# Side-chain swaps in a minibinder against thioredoxin domain-containing protein 8

The target was thioredoxin domain-containing protein 8 isoform X2 from Feliformia, or possibly one domain of it.

Target sequence: MVQIIKDMDEFSRFLKAAGCKLVVVEFSAKWCGPCKRIYPLVHAMSLQYQNVMFANVDVDDSKELAQTYHIRSVPTFQMFKQTQKIFEFCGADAQKLEAKIQELM

Starting binder sequence: GEEERSFSEEELEYIRELFEQARRAFEQFARDDERGRRLWRRFERMYERLMNGEYPEELGSLEEELDEYLAFFFEMLEFIERLVERRRQ

Structure prediction before any mutation:
């Protein structure tokens, strides 16, 4: 349910494939304790919100994506519709994440 | 010390958040599945044990108990995800 995105071509295709659906992208890193703690909750949300597309980008594995999308801390959640970023926040706040999914989906 | 034998309020809230997410997934997708019900009952017992502080000390630290809870959470979600995929095919 959560797609691992490794490069710009995959990311672009993922955003386009979503059509009109909300896309939630988590930028993360393997060294990030808060990322590890929130990931189980994000995974569960990906099952609950079947009409929302979820992706994860590791900033060390995909430095070009992290630079292009201006990621300065992890976790960062960016939300897209029709390939355009419509919301962004930093921090491992599962309640905020879910509230925004419900608002923007 | 003795404080290491109980979860902080932040850790308890995390355990509750995981439980609620798993409960919704189970009820939505796996309630009518026999293996799903068995996994859920086991997860529910683990949750109650963590919330009541009724875990054997010989099993290790609170961190080990939380790791076991998380491992089972993922096992249950992976099972439910496979059920959902089979129904879509």
């Amino acid at each position: 349910m959560v797609q691992i995105i490794k490069d710009m071509d995959e990311f672009s295709r993922f955003l386009k494939a979503a059509g009109c659906k909300l896309v939630v992208v988590e930028f993360s890193a393997k060294w990030c304790g808060p990322c590890k703690r929130i990931y189980p909750l994000v995974h569960a949300m990906s099952l609950q919100y079947q009409n929302v597309m979820f992706a994860n980008v590791d900033v060390d594995d995909s430095k070009e994506l992290a630079q292009t999308y201006h990621i300065r801390s992890v976790p960062t959640f960016q939300m897209f519709k029709q390939t355009q970023k419509i919301f962004e926040f930093c921090g491992a706040d599962a309640q905020k994440l879910e509230a925004k999914i419900q608002e923007l989906m | 010390g003795e404080e290491e034998r109980s979860f902080s309020e932040e850790e308890l809230e995390y355990i509750r958040e995981l439980f609620e997410q798993a409960r919704r997934a189970f009820e939505q997708f796996a309630r009518d599945d026999e293996r799903g019900r068995r996994l859920w009952r086991r997860f529910e017992r683990m949750y109650e044990r963590l919330m009541n502080g009724e875990y054997p000390e010989e099993l290790g630290s609170l961190e080990e108990e939380l790791d076991e809870y998380l491992a089972f959470f993922f096992e249950m979600l992976e099972f439910i995800e496979r059920l959902v995929e089979r129904r879509r095919q």

Nothing here was measured: every structure and every outcome is a computed prediction.

## Design 1: Gln21Leu

Gln21, in helix 1 of the binder, lay against the target's Ala44 and hydrogen bonded to its Glu98. Swapping it for leucine was predicted to be harmless but no help, so the starting design remained the running best.

Leu21 touched target Leu41 and Ala44, but the hydrogen bond was gone and binder Glu17 lost contact with Leu41. The added nonpolar packing may have roughly balanced these losses.

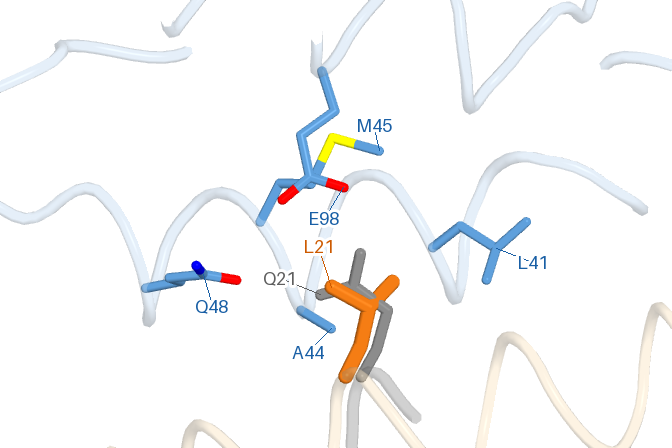
Gln21Leu, with the old side chain in gray, the new one in orange, and target Leu41, Ala44, Met45, Gln48 and Glu98 in blue. These views use one predicted model apiece and draw its polar contacts as dashes; the discussion ignores those that don't recur across predictions.

## Design 2: Leu18Gln

Binder Leu18, in helix 1, rested on target Leu41. With glutamine in its place, the design was predicted to bind far worse and was set aside.

The model found no reliable placement for the binder. Two leucines make a good hydrophobic pair, and burying a polar amide there probably cost its interactions with water for little return.

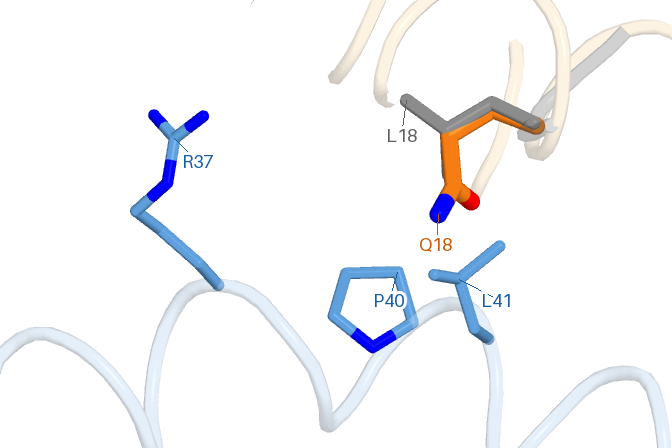
Leu18Gln laid onto the earlier design's pose, beside target Arg37, Pro40 and Leu41.

## Design 3: Glu17Asp/Glu81Asp/Arg88Leu

In binder helix 1, Glu17 touched target Leu41 and hydrogen bonded to Gln95. Glu81, in helix 3, met target Met1 and Leu47 and hydrogen bonded to His43, while Arg88, in the binder's tail, hydrogen bonded to target Gln50. Together the swaps were computed to be highly unfavorable, and none was kept.

The bound arrangement became uncertain. Aspartate has less reach than glutamate, and a leucine side chain cannot hydrogen bond, so several interactions may have weakened at once.

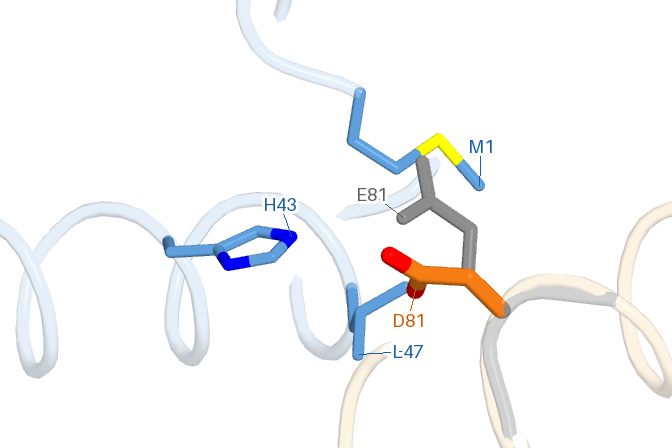
Glu81Asp superimposed on the earlier design's pose, with target Met1, His43 and Leu47.

## Design 4: Tyr14Ile/Phe74Ser/Met76Ile

Binder Tyr14, in helix 1, lay across target Arg37 and Leu41 and hydrogen bonded to the Arg37 backbone. In helix 3, Phe74 covered target Tyr39, Pro40 and His43, whereas Met76 had no lasting target contact. By the model, this design was much less likely to bind, and it was dropped.

No dependable complex emerged. Removing two aromatic rings from the interface is a plausible cause, although the swaps were not tested separately.

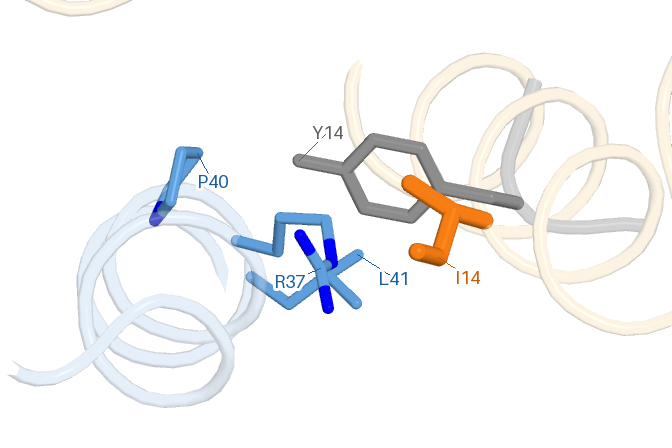
Tyr14Ile near target Arg37, Pro40 and Leu41.

## Design 5: Arg37Gln

The binder's own Arg37, in helix 2, made no sustained contact with the target. Glutamine there was expected neither to help nor to hurt, and the swap was not adopted.

Gln37 also stayed clear of the target, which probably explains why losing the charge mattered so little.

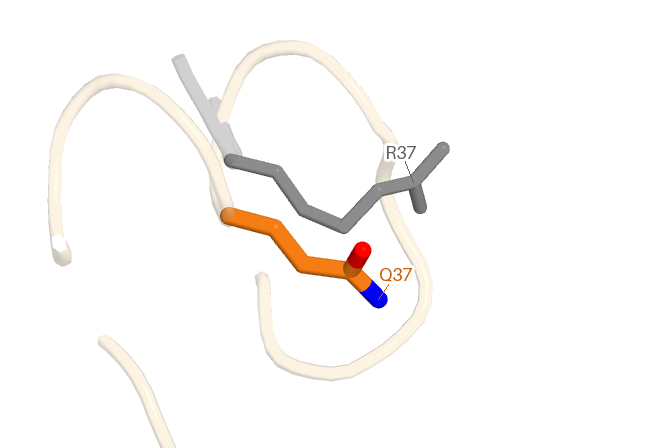
Binder Arg37Gln, with no target residue near enough to be drawn.

## Design 6: Phe7Leu/Tyr14Gln/Phe73Met

Three aromatic binder residues were replaced. Phe7, in a loop, had no regular target partner, Tyr14 engaged target Arg37 and Leu41, and Phe73, in helix 3, leaned on target Pro40. The combination was predicted to be very harmful and was discarded.

The binder could not be placed with confidence. As in design 4, the loss of Tyr14 is a suspect, but the accompanying swaps could also have disturbed the fold or the packing around target Pro40.

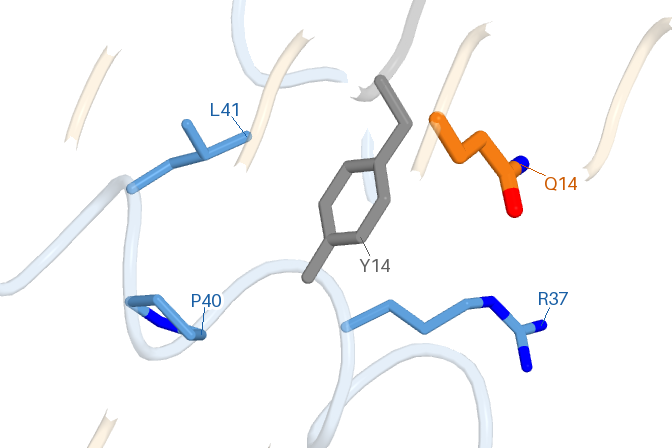
Tyr14Gln beside target Arg37, Pro40 and Leu41.

## Design 7: Gln21Gly/Arg24His/Glu81Arg

Binder Gln21 contacted target Ala44 and Glu98, and binder Glu81 contacted target Met1, His43 and Leu47. Arg24, in helix 1, lay along target Gln48, hydrogen bonded to it and formed a salt bridge with Glu98. Predicted binding was far worse after the swaps, so the running best stood.

Gly21 only grazed target Ala44, and His24 scarcely reached target Gln48; neither engaged Glu98. Arg81 still touched target Met1 and Leu47 but made no hydrogen bond to His43. The lost polar bonds probably contributed, and glycine may also have loosened helix 1.

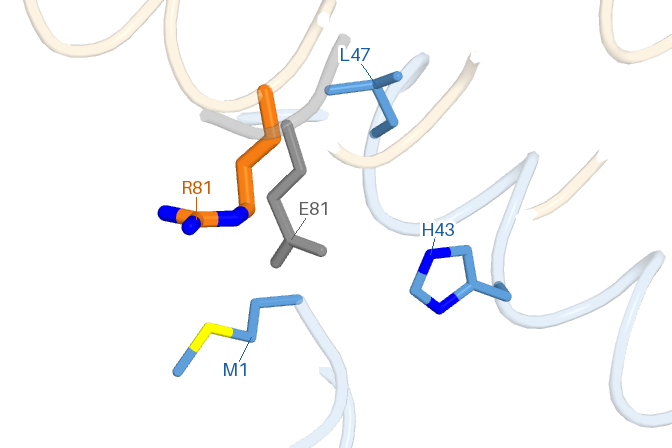
Glu81Arg with target Met1, His43 and Leu47.

## Design 8: Glu17Asn/Glu81Gln/Arg88Asn

Neutral amides replaced binder Glu17, Glu81 and Arg88, the hydrogen-bond partners of target Gln95, His43 and Gln50, respectively. This design was predicted to bind worse and was not carried forward.

Asn17 remained against target Leu41 and Gln81 against target Met1 and Leu47, while Asn88 made no lasting contact. The hydrogen bonds at these positions had all vanished, which may account for the decline.

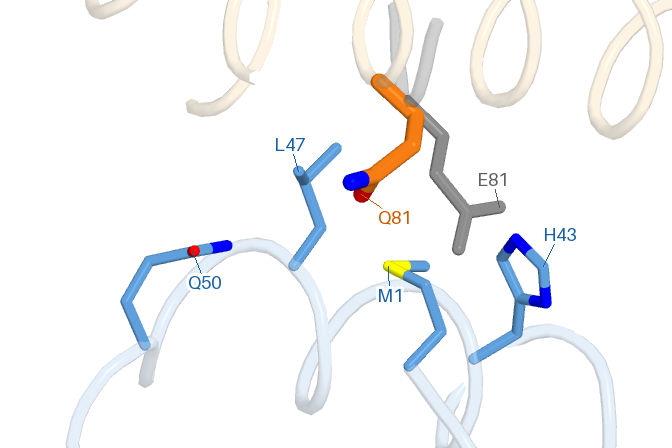
Glu81Gln among target Met1, His43, Leu47 and Gln50.

## Design 9: Gln21Met/Leu77Pro/Glu81Ile

Binder Leu77, in helix 3, sat against target His43 and Ala44. It was swapped along with Gln21, which met target Ala44 and Glu98, and Glu81, which met target Met1, His43 and Leu47. The set was expected to hurt greatly and was rejected.

The model settled on no trustworthy complex. Proline is the likeliest cause, since it lacks the backbone hydrogen-bond donor that a helix needs, but its effect was not isolated.

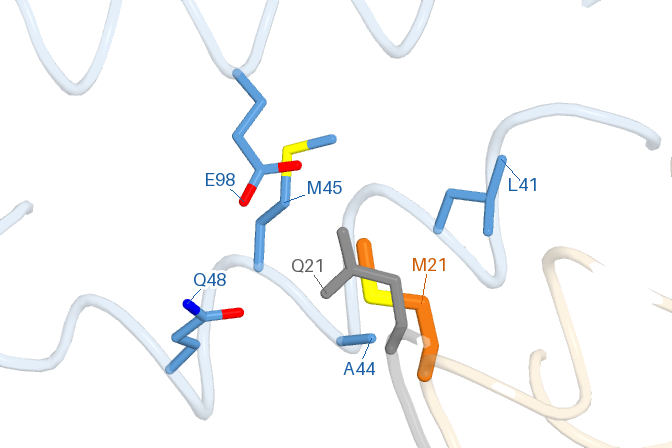
Gln21Met facing target Leu41, Ala44, Met45, Gln48 and Glu98.

## Design 10: Glu13Tyr/Leu66Ala/Glu81Arg

Binder Glu13, in helix 1, merely brushed target Gln95, and Leu66, in helix 3, had no persistent target contact. Glu81 engaged target Met1, His43 and Leu47. The swaps left the design far less likely to bind, by the model, and were not retained.

No contacts could be read reliably. Shrinking Leu66 may have weakened the binder's own packing, while the charge reversal at 81, shared with design 7, may have harmed the interface.

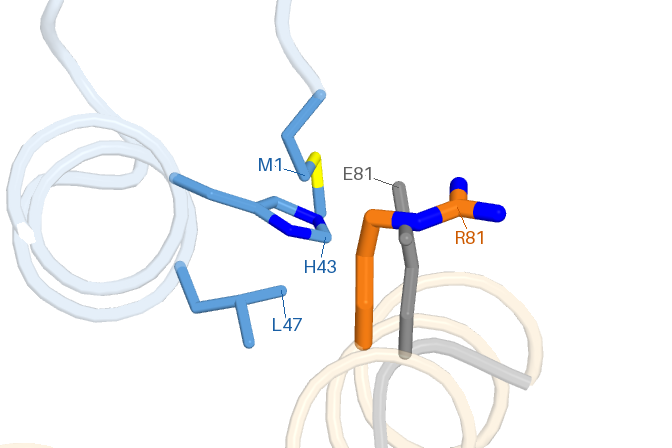
Glu81Arg overlaid on the earlier design's pose, near target Met1, His43 and Leu47.

## Design 11: Arg88Glu

This swap reversed the charge of binder Arg88, which hydrogen bonded to target Gln50. It was computed to be about neutral, leaving the running best unchanged.

Glu88 made only glancing contact with Gln50. The hydrogen bond from the tail therefore seemed dispensable, which points tentatively to positions 17 and 81 for the losses in designs 3 and 8.

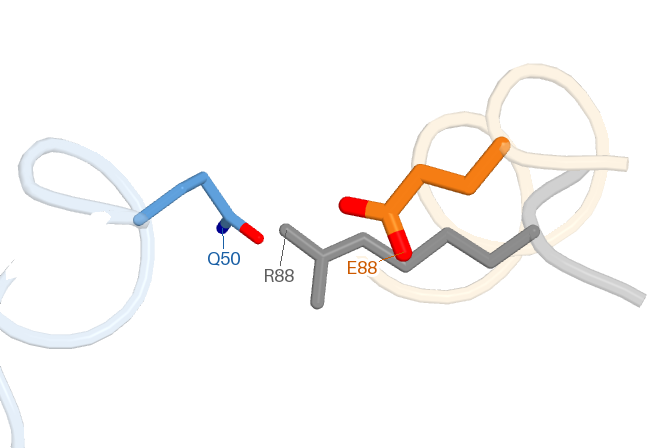
Arg88Glu next to target Gln50.

## Design 12: Leu70Ser

Binder Leu70, in helix 3, pressed against target Pro40. Serine at this position was predicted to be very harmful and was not kept.

Ser70 had no sustained contact with the target, although binder Gln21 newly touched target Leu41. A small polar side chain probably could not replace leucine as a cover for the nonpolar proline ring.

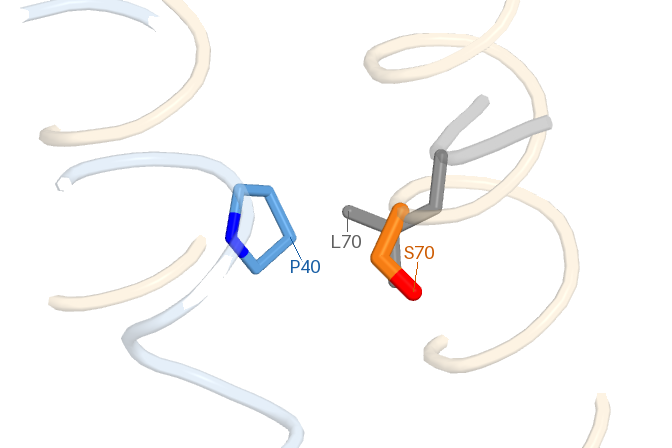
Leu70Ser beside target Pro40.

## Design 13: Glu17Arg

Binder Glu17, which touched target Leu41 and hydrogen bonded to Gln95, became arginine. The swap was computed to be unfavorable, and the starting design remained the running best.

Arg17 kept a hydrogen bond to Gln95 but left Leu41. This suggests that packing mattered at position 17, though the reversed charge may also have played a part.

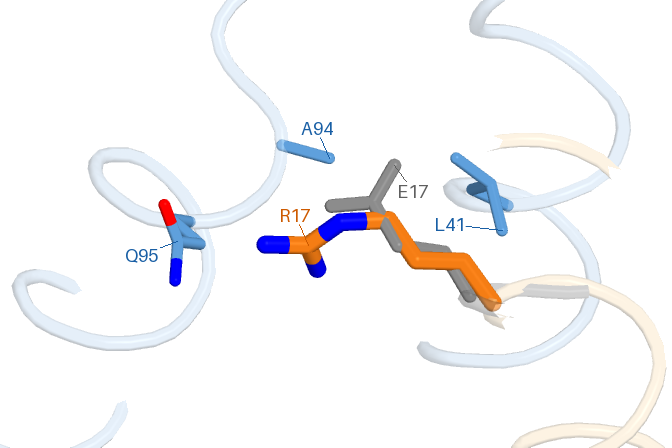
Glu17Arg with target Leu41, Ala94 and Gln95.

## Design 14: Val84Ile

Binder Val84, late in helix 3, only skimmed target Met1 and Gln50. With isoleucine there, the design was predicted to bind better and became the running best.

Ile84 reached target Leu47, and binder Gln21 gained contact with target Leu41. Isoleucine keeps valine's branched, nonpolar character and adds one carbon, which likely helped fill a gap beside Leu47.

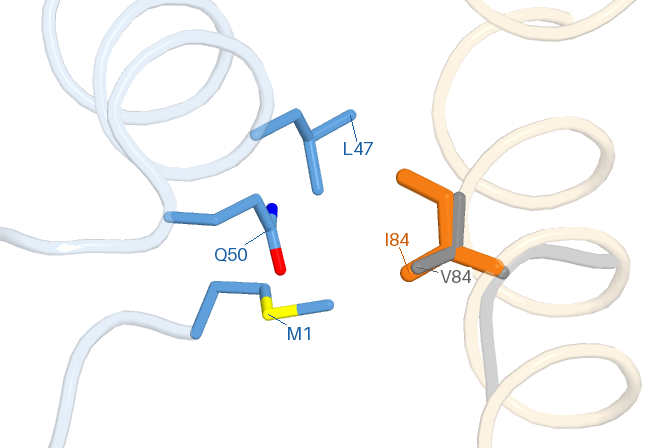
Val84Ile near target Met1, Leu47 and Gln50.

## Design 15: Leu18Glu/Arg24Tyr/Phe29Glu

In helix 1 of the new running best, Leu18 touched target Leu41, Arg24 formed a salt bridge with target Glu98, and Phe29 lay on target Leu47. Replacing all three was expected to hurt severely, and the design was abandoned.

Its position on the target was unresolved. Placing carboxylates against two leucines while removing a salt bridge offers a likely explanation, consistent with the effect of a polar residue at 18 in design 2.

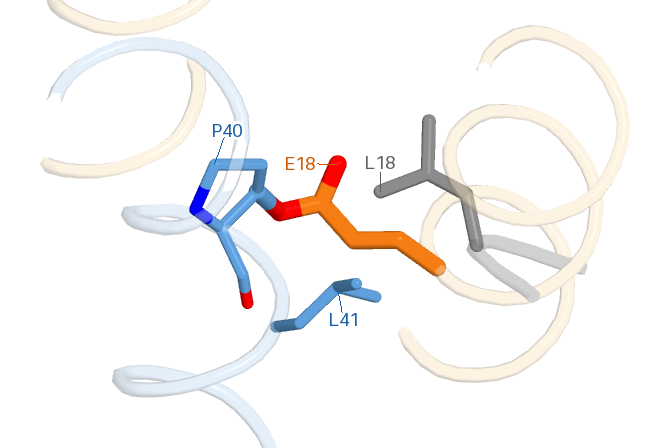
Leu18Glu beside target Pro40 and Leu41.

## Design 16: Glu17Ala/Gln21Leu/Arg24Trp

Binder Glu17 touched target Leu41, and binder Gln21 touched Leu41 and Ala44. Gln21 and Arg24 both held target Glu98, by a hydrogen bond and a salt bridge, respectively. The swapped design was predicted to bind far worse, so design 14 remained the running best.

The model gave no credible binding mode. Because Gln21Leu alone had been tolerated, suspicion falls on the small Ala17, the bulky Trp24, or the removal of both partners of target Glu98 together.

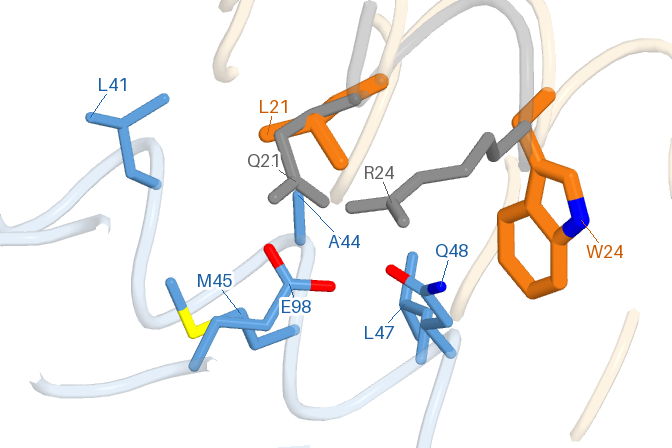
Gln21Leu and Arg24Trp with target Leu41, Ala44, Met45, Leu47, Gln48 and Glu98.

## Design 17: Arg24Gln

Only binder Arg24, the salt-bridge partner of target Glu98, was changed here. Glutamine was computed to be strongly unfavorable and was not adopted.

Gln24 had no lasting hold on the target, although binder Leu18 gained contact with target Pro40. Being shorter and neutral, glutamine cannot replace the salt bridge, whose loss may also have contributed in designs 7, 15 and 16.

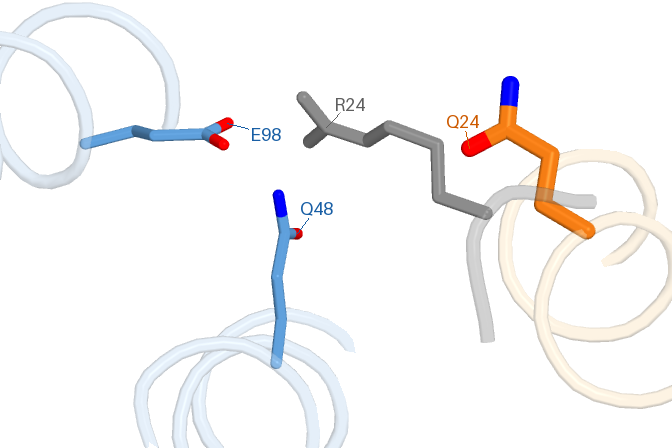
Arg24Gln opposite target Gln48 and Glu98.

## Design 18: Glu17Met/Gln21Leu/Ala25Ile

These swaps ran along one face of binder helix 1. Glu17 touched target Leu41, Gln21 met target Leu41, Ala44 and Glu98, and Ala25 had no regular target contact. The combination was predicted to be helpful, and this design replaced design 14 as the running best.

Met17 lay against target Leu41 and Ala94, Leu21 against target Leu41, Ala44 and Met45, and Ile25 against target Ala44 and Gln48. Binder Leu18, Arg24 and Phe29 gained contact with target Pro40, Gln48 and Gln50, respectively. A continuous nonpolar strip, with the Arg24 salt bridge intact, probably explains the gain. No single swap can be credited, and Gln21Leu alone had been neutral in the starting design.

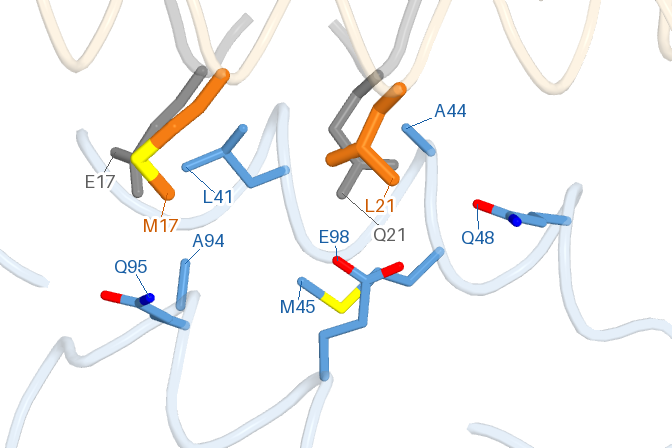
Gln21Leu and Glu17Met among target Leu41, Ala44, Met45, Gln48, Ala94, Gln95 and Glu98.

## Design 19: Leu21Met

Binder Leu21, nestled against target Leu41, Ala44 and Met45, was swapped for methionine. By the model, the design was about as likely to bind as the running best, so leucine stayed.

Met21 kept Ala44 and Met45 but lost Leu41, while binder Ile84 gained contact with target Gln50. The site appeared to accept either of these similarly sized nonpolar side chains.

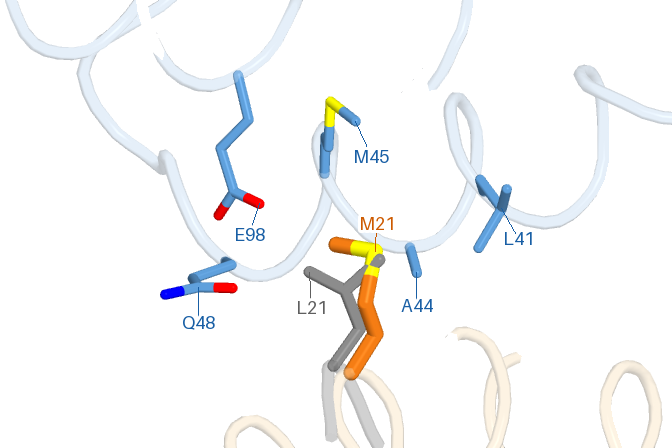
Leu21Met near target Leu41, Ala44, Met45, Gln48 and Glu98.

## The final design and what the predictions favor

The best overall was design 18, which carried Glu17Met/Gln21Leu/Ala25Ile/Val84Ile. It was predicted to bind far better than the starting design, with a confidently modelled interface.

Final binder sequence: GEEERSFSEEELEYIRMLFELARRIFEQFARDDERGRRLWRRFERMYERLMNGEYPEELGSLEEELDEYLAFFFEMLEFIERLIERRRQ

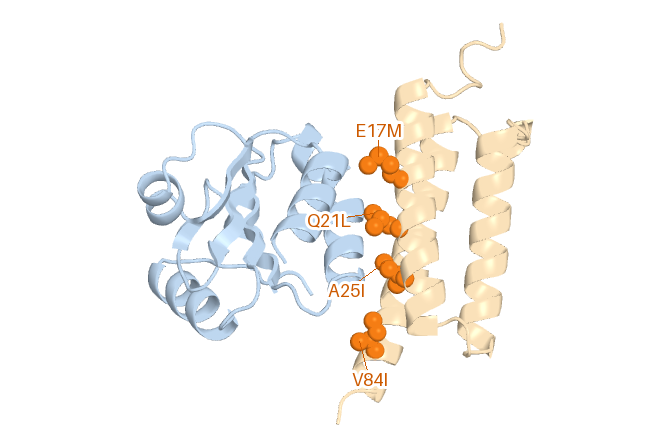
The final complex, with the target in pale blue, the binder in pale orange and the side chains that differ from the start as orange spheres.

The predictions favored two binder helices laying nonpolar side chains over target Pro40, Leu41, Ala44, Met45 and Leu47. On helix 1, this meant leucine at 18 and, as a group, methionine at 17, leucine or methionine at 21 and isoleucine at 25. On helix 3, it meant leucine at 70 and isoleucine at 84, although Ile84 was not among the steady contacts in the final model. The binder's aromatic Tyr14, Phe29, Phe73 and Phe74 and its Leu77 also lined the interface, but were changed only in combinations, so their individual importance is less certain.

Among polar binder residues, the predictions most clearly favored Arg24, paired with target Glu98. Glu81 appeared worth keeping, again on evidence from combined swaps, whereas binder positions 37 and 88 each tolerated a change of charge. The changes to avoid, by these predictions, were polar side chains at 18 or 70, arginine at 17, loss of arginine at 24, and probably glycine or proline within the contacting helices.